The target was a DUF1795 domain-containing protein from an unclassified Methylophilus, and the sequence used may represent just one of its domains. The binding site brought together the target's N-terminal tail, one side of a helix, and several neighbouring strands and loops.

Target sequence: MTPQITRLIYRYQGASVPPPYHRSFALTVDAERIHLIITSYDETLADVEQEPAADIMLQLTQWIQDYHLVAMPRQAIRPALSADTGAGIHSLMLYAGQQKIMDASTAKHTDSTTAILTGDVESFARQLTQCVEHYETYMHTP

The binder was a nanobody (VHH) of 114 residues, numbered here sequentially along the chain rather than by an antibody scheme.

Starting design: QVQLVETGGGLVQPGGSLRLSCTASGFTFSSFLMTWYRQAPGKQRELVAVIGSDGSYTNYTDSVRGRFTISRDNTKNMVYLQMNSLKPEDTAVYYCNVFLSTSWGQGTQVTVSS

Co-folded model of the target and the binder:
């Protein structure tokens, strides 16, 4: 039996740009709800919930495998280029009940003990956000 | 019930080689990403290598890249770790695991000592 993921928290922190163009979001998904919070720096622009598809947590688990999302030790990732300090940061937390089983981000330079999130993170994020009704509207409407 | 049995550990001199094997059962092996971890005495378990479900994707922690090779045989439900150019700092108990599992086998001891 594989572990059953019961909750996913996905965060995106956009690159530093002037308001009103900056966007960050936090997406919390479990079997009963999808909760999206969109911010621009300290300002909350959207705080919405919706019901997920019945098989959402199974689908998320499959996508994490398909896009090879893995938490690697910080020293396991070699920067291919100089870090782009303007790039957005993605993070993924996974829970089985109360147990945190993954906590990783794409941040390149941190004193955090958080692991490096590797794999095809952008394709996963695109797939995940397609589950959220009107996501594009919330992210792009000033 | 997930079961993982690691074998192939032993005592080896620096510069030597070992091949670890992991037999997996209790799940559809060919559908899952598999991993190798290691744990040295007094340290936390750390990821060493990962292999995607069909074997085409692999990744490694920096300290073993170029020296260790992960592979799998989906017809036998086996995952392997070929360890070359072994160093004393590779001394640890090695564990295989299935994607996101919190259940662990007993592991296999690798000791690299002159």
């Amino acid at each position: 039996m594989t572990p059953q993921i019961t909750r996913l928290i996905y965060r995106y922190q956009g690159a530093s740009v002037p308001p009103p163009y900056h966007r960050s979001f936090a997406l919390t998904v479990d079997a009963e709800r999808i909760h999206l919070i969109i911010t621009s720096y300290d300002e909350t622009l959207a705080d919405v919930e919706q019901e997920p598809a019945a098989d959402i947590m199974l689908q998320l688990t499959q996508w994490i495998q398909d896009y090879h999302l893995v938490a690697m030790p910080r020293q396991a990732i070699r920067p291919a280029l100089s870090a782009d300090t303007g790039a957005g940061i993605h993070s993924l937390m996974l829970y089985a009940g109360q147990q945190k089983i993954m906590d990783a981000s794409t941040a390149k330079h941190t004193d955090s003990t958080t692991a490096i999130l590797t794999g095809d993170v952008e394709s996963f994020a695109r797939q995940l956000t397609q589950c959220v009704e009107h996501y594009e509207t919330y992210m792009h409407t000033p | 019930q997930v079961q993982l049995v690691e074998t192939g550990g032993g005592l080896v001199q620096p510069g030597g080689s070992l091949r670890l094997s992991c037999t997996a059962s209790g799940f559809t092996f060919s559908s899952f990403l598999m991993t190798w971890y290691r744990q040295a005495p007094g340290k936390q378990r750390e990821l060493v290598a990962v292999i995607g479900s069909d074997g085409s994707y692999t990744n490694y922690t920096d300290s073993v890249r170029g020296r260790f090779t992960i592979s799998r045989d989906n017809t036998k439900n086996m995952v392997y770790l070929q360890m070359n150019s072994l160093k004393p700092e590779d001394t640890a108990v090695y564990y295989c695991n299935v994607f996101l599992s919190t259940s662990w086998g007993q592991g296999t001891q690798v000791t690299v000592s002159s």

All structures and binding effects described here were computed, not measured. Each mutant was built on, and compared with, the best design so far, called the incumbent.

According to the structural model, Y57N greatly decreased binding. The binder's Tyr57, in CDR2, had rested against the target's His68, and with asparagine there the complex had no reliable predicted arrangement. A tyrosine ring offers histidine a broad, flat surface, which a short amide probably could not replace.

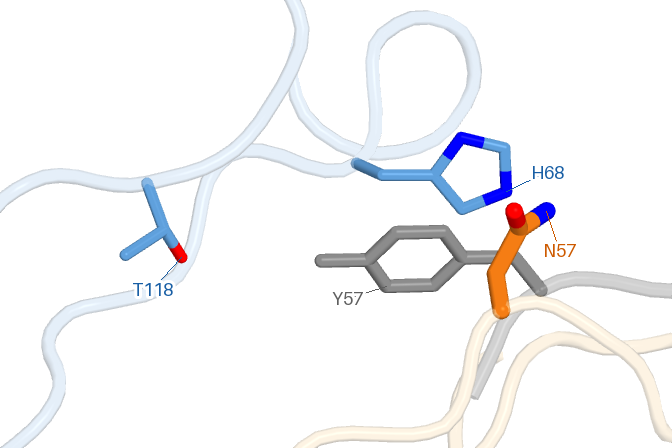
Y57N beside the target's His68 and Thr118, with the old side chain in gray, the new one in orange and target residues in blue. Only one of the repeated predictions is pictured each time, with dashes for its possible hydrogen bonds; the description keeps to bonds found in a majority of the models.

Were the binder to take on Y57D, the predicted result would be a large loss of binding. Aspartate can pair with histidine in principle, but here the model could not place the binder with confidence. A negative charge seemed no substitute for the ring's contact with the target's His68.

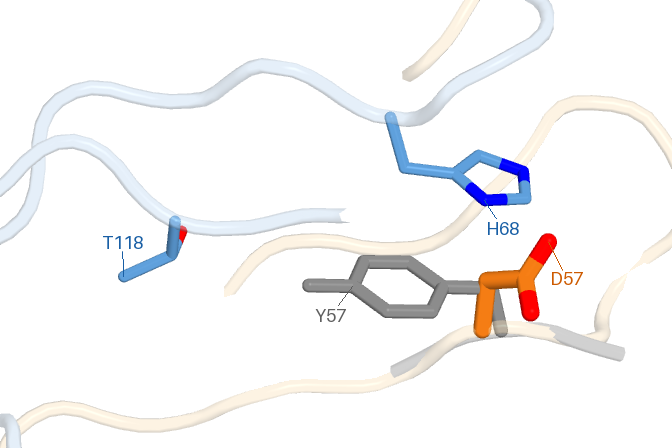
Y57D laid onto the earlier design's pose, with the target's His68 and Thr118.

With S101L applied, modelled binding was roughly maintained. The binder's Ser101, in CDR3, only grazed the target's Pro3, and leucine did the same, so the extra hydrophobic bulk apparently found little to cover. The starting design remained the incumbent.

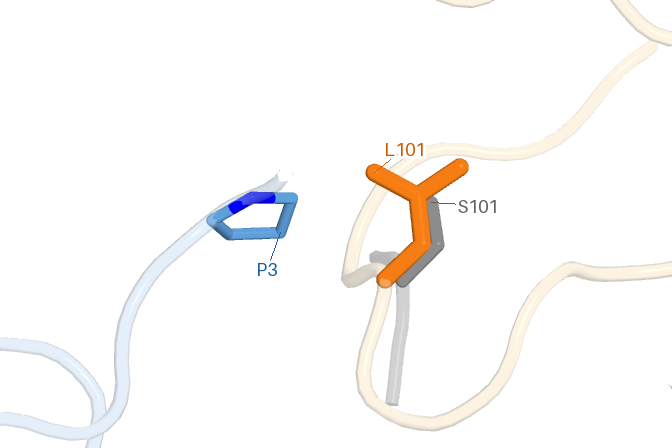
S101L near the target's Pro3.

The Y57T mutant was predicted to bind far more loosely than the incumbent. Threonine kept a hydroxyl but gave up the ring that met the target's His68, and no dependable pose emerged. Together with asparagine and aspartate, it suggested that this position needed tyrosine's size and shape more than its polarity.

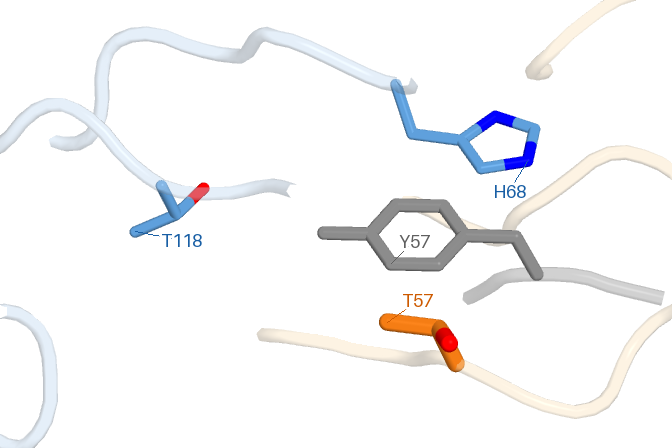
Y57T with the target's His68 and Thr118.

The F32Y mutant's computed grip on the target was tighter than before. In CDR1, the binder's Phe32 had lain against the target's Thr2 and Gln65. Tyrosine kept only the Gln65 contact, while the binder's Phe99, in CDR3, gained one with the target's Val70. A hydroxyl-bearing ring may have suited these polar neighbours, although no new hydrogen bond appeared. F32Y was carried forward.

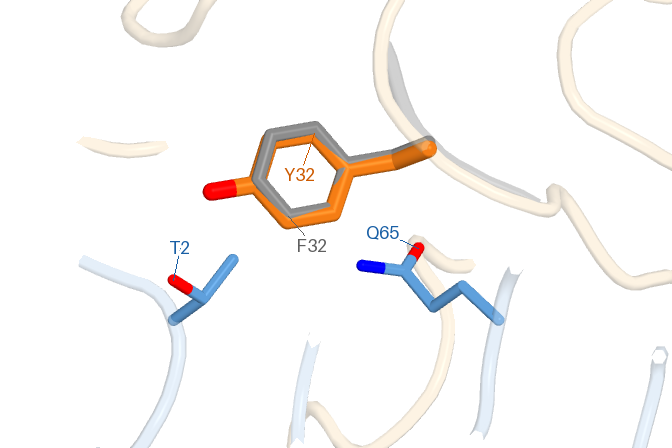
F32Y with the target's Thr2 and Gln65.

In comparison to the incumbent, the binder carrying Y32F and Y57E showed a large loss of predicted affinity. Its Tyr32 and Tyr57 had touched the target's Gln65 and His68, respectively, and the mutant could not be positioned reliably. Y32F merely restored the starting residue, which had supported a bound pose, so glutamate in place of the Tyr57 ring was the likelier cause.

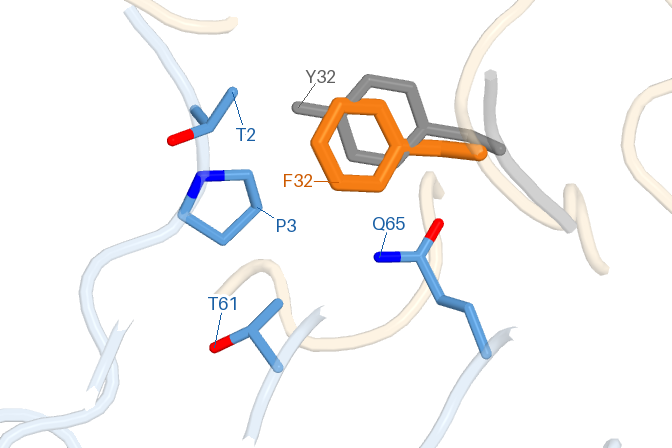
Y32F, one of this mutant's two changes, with the target's Thr2, Pro3, Thr61 and Gln65.

According to the model, S101L, now made alongside Tyr32, decreased binding. Serine had brushed the target's Pro3, whereas leucine made no lasting contact. In the framework, the binder's Thr61 lost a hydrogen bond to the target's Gln75, and the binder's Asp62 stopped resting against that same residue. The local contacts did not explain these distant losses, but leucine had helped in neither background.

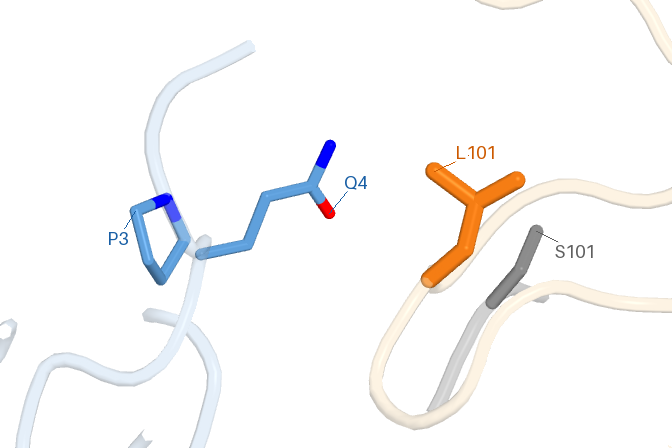
S101L with the target's Pro3 and Gln4.

Were the binder to adopt L33S and V50T together, the expected result would be a severe loss of binding. Its Leu33, in CDR1, had made a backbone hydrogen bond to the target's Gln65 and leaned on His68, while its Val50, in CDR2, had met the target's Val70. The mutant had no trustworthy pose. Both changes put hydroxyls where there had been hydrocarbon, plausibly weakening the packing, but their effects could not be separated.

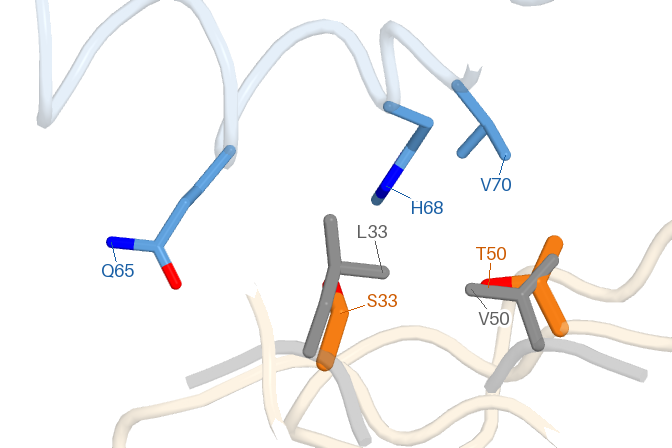
L33S and V50T with the target's Gln65, His68 and Val70.

With G52D applied, predicted binding was enhanced. The binder's Gly52, in CDR2, had scarcely reached the target's His68, whereas aspartate formed a hydrogen bond to it, as a carboxylate readily can with an imidazole NH. The binder's Leu100, in CDR3, also gained contact with the target's Pro3, although the bond between the binder's Thr61 and the target's Gln75 disappeared. Here aspartate joined the Tyr57 ring at His68 instead of replacing it, which may explain why it fared differently from Y57D. G52D joined F32Y in the incumbent.

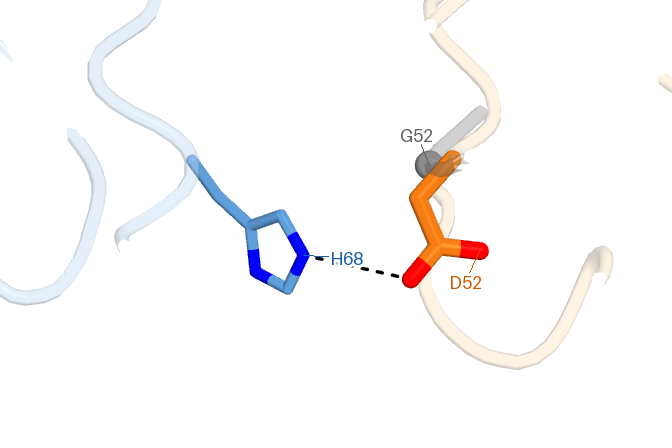
G52D beside the target's His68.

The mutant combining Y32W and S101M was predicted to bind more tightly than the incumbent. By this stage the binder's Tyr32 rested on the target's Thr2. The larger tryptophan covered the target's Thr2, Pro3, Thr61 and Gln65, bridging the N-terminal tail and the helix, and the binder's Phe27 also came to lie against Thr2. Met101 only skimmed the target's Met1 and Pro3, where serine had made no regular contact. The contacts pointed toward tryptophan, but neither change was tested alone. Both were carried forward.

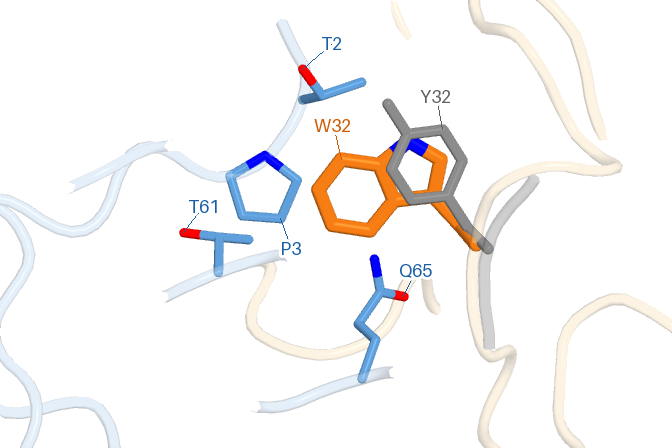
Y32W, one of this mutant's two changes, with the target's Thr2, Pro3, Thr61 and Gln65.

With L33F and L100Y together, the modelled grip on the target was far looser than before. The binder's Leu33 had both packed against the target's Gln65 and bonded to it through the backbone. Its Leu100 had nestled among the target's Pro3, Ile5, Leu94 and Ile101. No credible pose was found for the mutant. Rigid rings may have crowded spaces that suited leucine, and tyrosine brought a hydroxyl to a nonpolar patch, but either change could have been responsible.

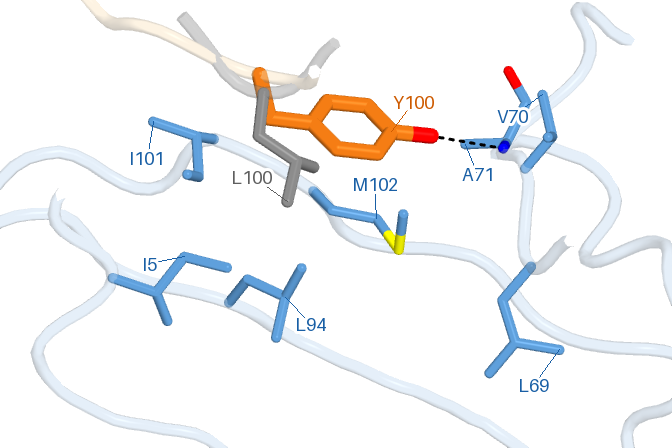
L100Y, one of this mutant's two changes, with target residues including Ile5, Leu94, Ile101 and Met102.

In comparison to the incumbent, the binder carrying L33D showed a loss of computed affinity. Aspartate retained both the packing and the backbone hydrogen bond with the target's Gln65; such a bond needs no particular side chain. Elsewhere, the binder's Phe27, Asp52 and Leu100 lost their contacts with the target's Thr2, His68 and Pro3, respectively. A charge in this spot may have shifted how the surrounding loops sat.

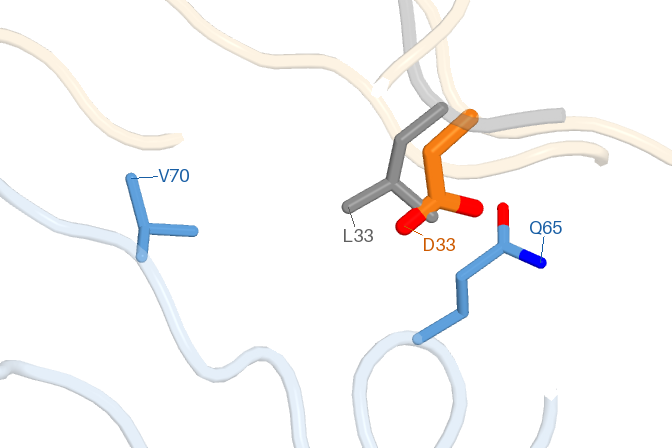
L33D with the target's Gln65 and Val70.

According to the structural model, Y57R combined with N59D sharply decreased binding. The binder's Tyr57 and Asn59, both in CDR2, had rested on the target's His68 and Met72, respectively, and the mutant's placement was uncertain. The result fitted a need for a ring at position 57, though a new charge beside methionine could also have contributed.

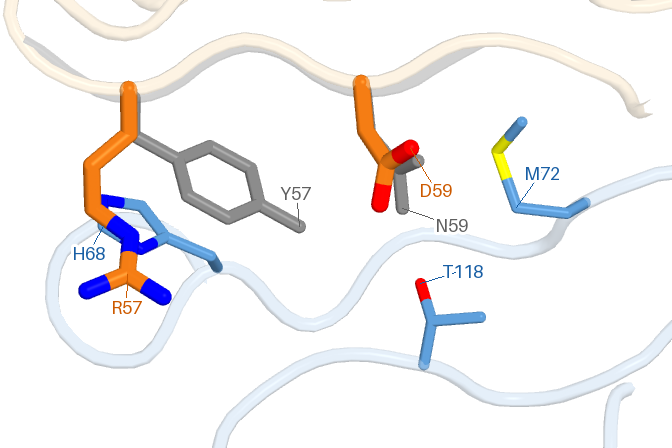
Y57R and N59D laid onto the earlier design's pose, with the target's His68, Met72 and Thr118.

Were the binder to take on L100A, the predicted result would be a large loss of binding. Of leucine's partners on the target, alanine kept Pro3 but fell short of Ile5, Leu94 and Ile101. The binder's Phe99 picked up the target's Ile5, Thr61 and Leu94 while leaving Val70, as though moving into the gap. The binder's Phe27 and Leu33 also stopped packing against the target's Thr2 and Gln65, respectively. A methyl group seemed too small to fill this hydrophobic patch.

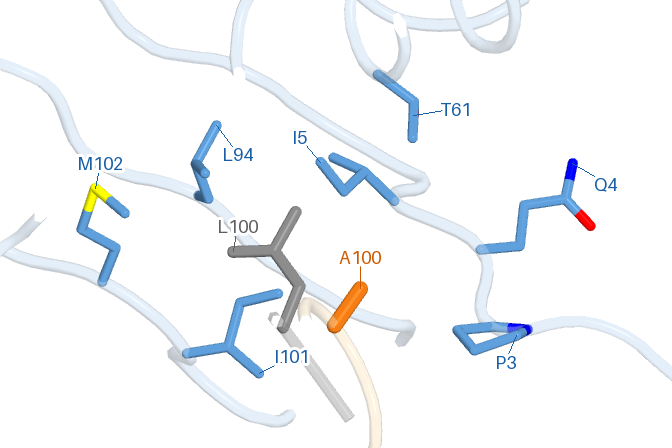
L100A with target residues including Pro3, Ile5, Leu94 and Ile101.

With D52G applied, computed binding was approximately maintained. Returning to glycine removed the hydrogen bond to the target's His68, but the binder's Leu33 now touched that histidine, its Val2 met the target's Thr2, and its Ser31 made a backbone hydrogen bond to the target's Gln65. These gains may have offset the loss, so the aspartate's earlier benefit seemed to depend on background. The incumbent kept Asp52.

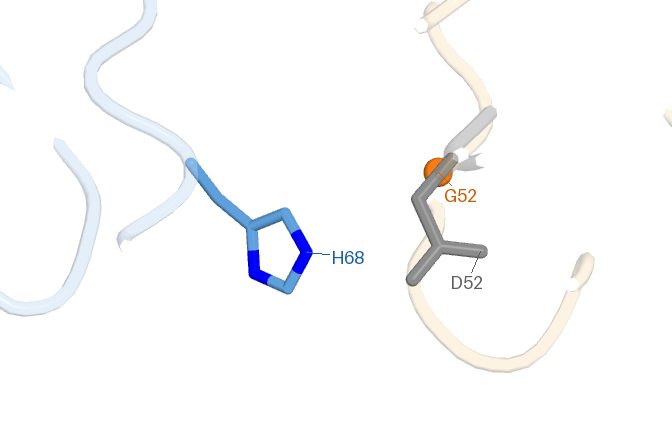
D52G beside the target's His68.

The F99Q mutant was predicted to bind far more loosely than the incumbent. The binder's Phe99 had contacted the target's Ile64, Gln65, Val70 and Met102. Glutamine kept Val70 and Met102 and added a hydrogen bond to the backbone of the target's Leu69, but lost both helix residues. The binder's Phe27, Leu33 and Thr102 also gave up packing against the target's Thr2, Gln65 and Ile101, respectively. The new bond apparently could not repay the loss of a ring in largely nonpolar surroundings.

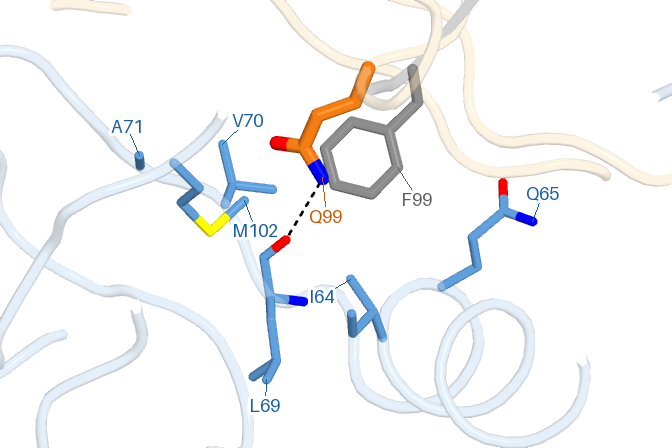
F99Q with target residues including Ile64, Gln65, Leu69, Val70 and Met102.

The best design overall carried F32W, G52D and S101M. It was predicted to bind far better than the starting design, and its interface was modelled with confidence.

Final design: QVQLVETGGGLVQPGGSLRLSCTASGFTFSSWLMTWYRQAPGKQRELVAVIDSDGSYTNYTDSVRGRFTISRDNTKNMVYLQMNSLKPEDTAVYYCNVFLMTSWGQGTQVTVSS

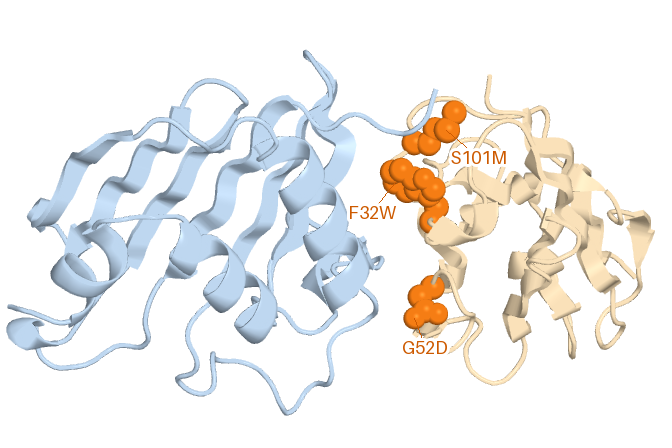
The final complex, with the target in pale blue, the binder in pale orange and side chains that differ from the start as orange spheres.

The predictions favored a binder anchored by hydrophobic and aromatic side chains: Leu100 on the target's Ile5, Leu94 and Ile101, Phe99 against its Ile64, Val70 and Met102, and Tyr57 against its His68. At binder position 32 they favored tyrosine over phenylalanine, and then tryptophan, tested only together with Met101, spanning the target's tail and helix. Leucine was preferred at binder position 33, beside the target's Gln65. The binder's Asp52 offered a useful but dispensable hydrogen bond, and its position 101 stayed at the margin of the interface.

The changes to avoid, by these predictions, were swapping the binder's Tyr57 ring for a small polar or charged group, shrinking Leu100, making Phe99 polar, and putting aspartate at position 33. Paired changes also argued, less directly, for keeping the binder's Val50 and Asn59 and against rings at positions 33 and 100. Added polar groups were favored only where the existing rings and hydrophobic anchors stayed in place.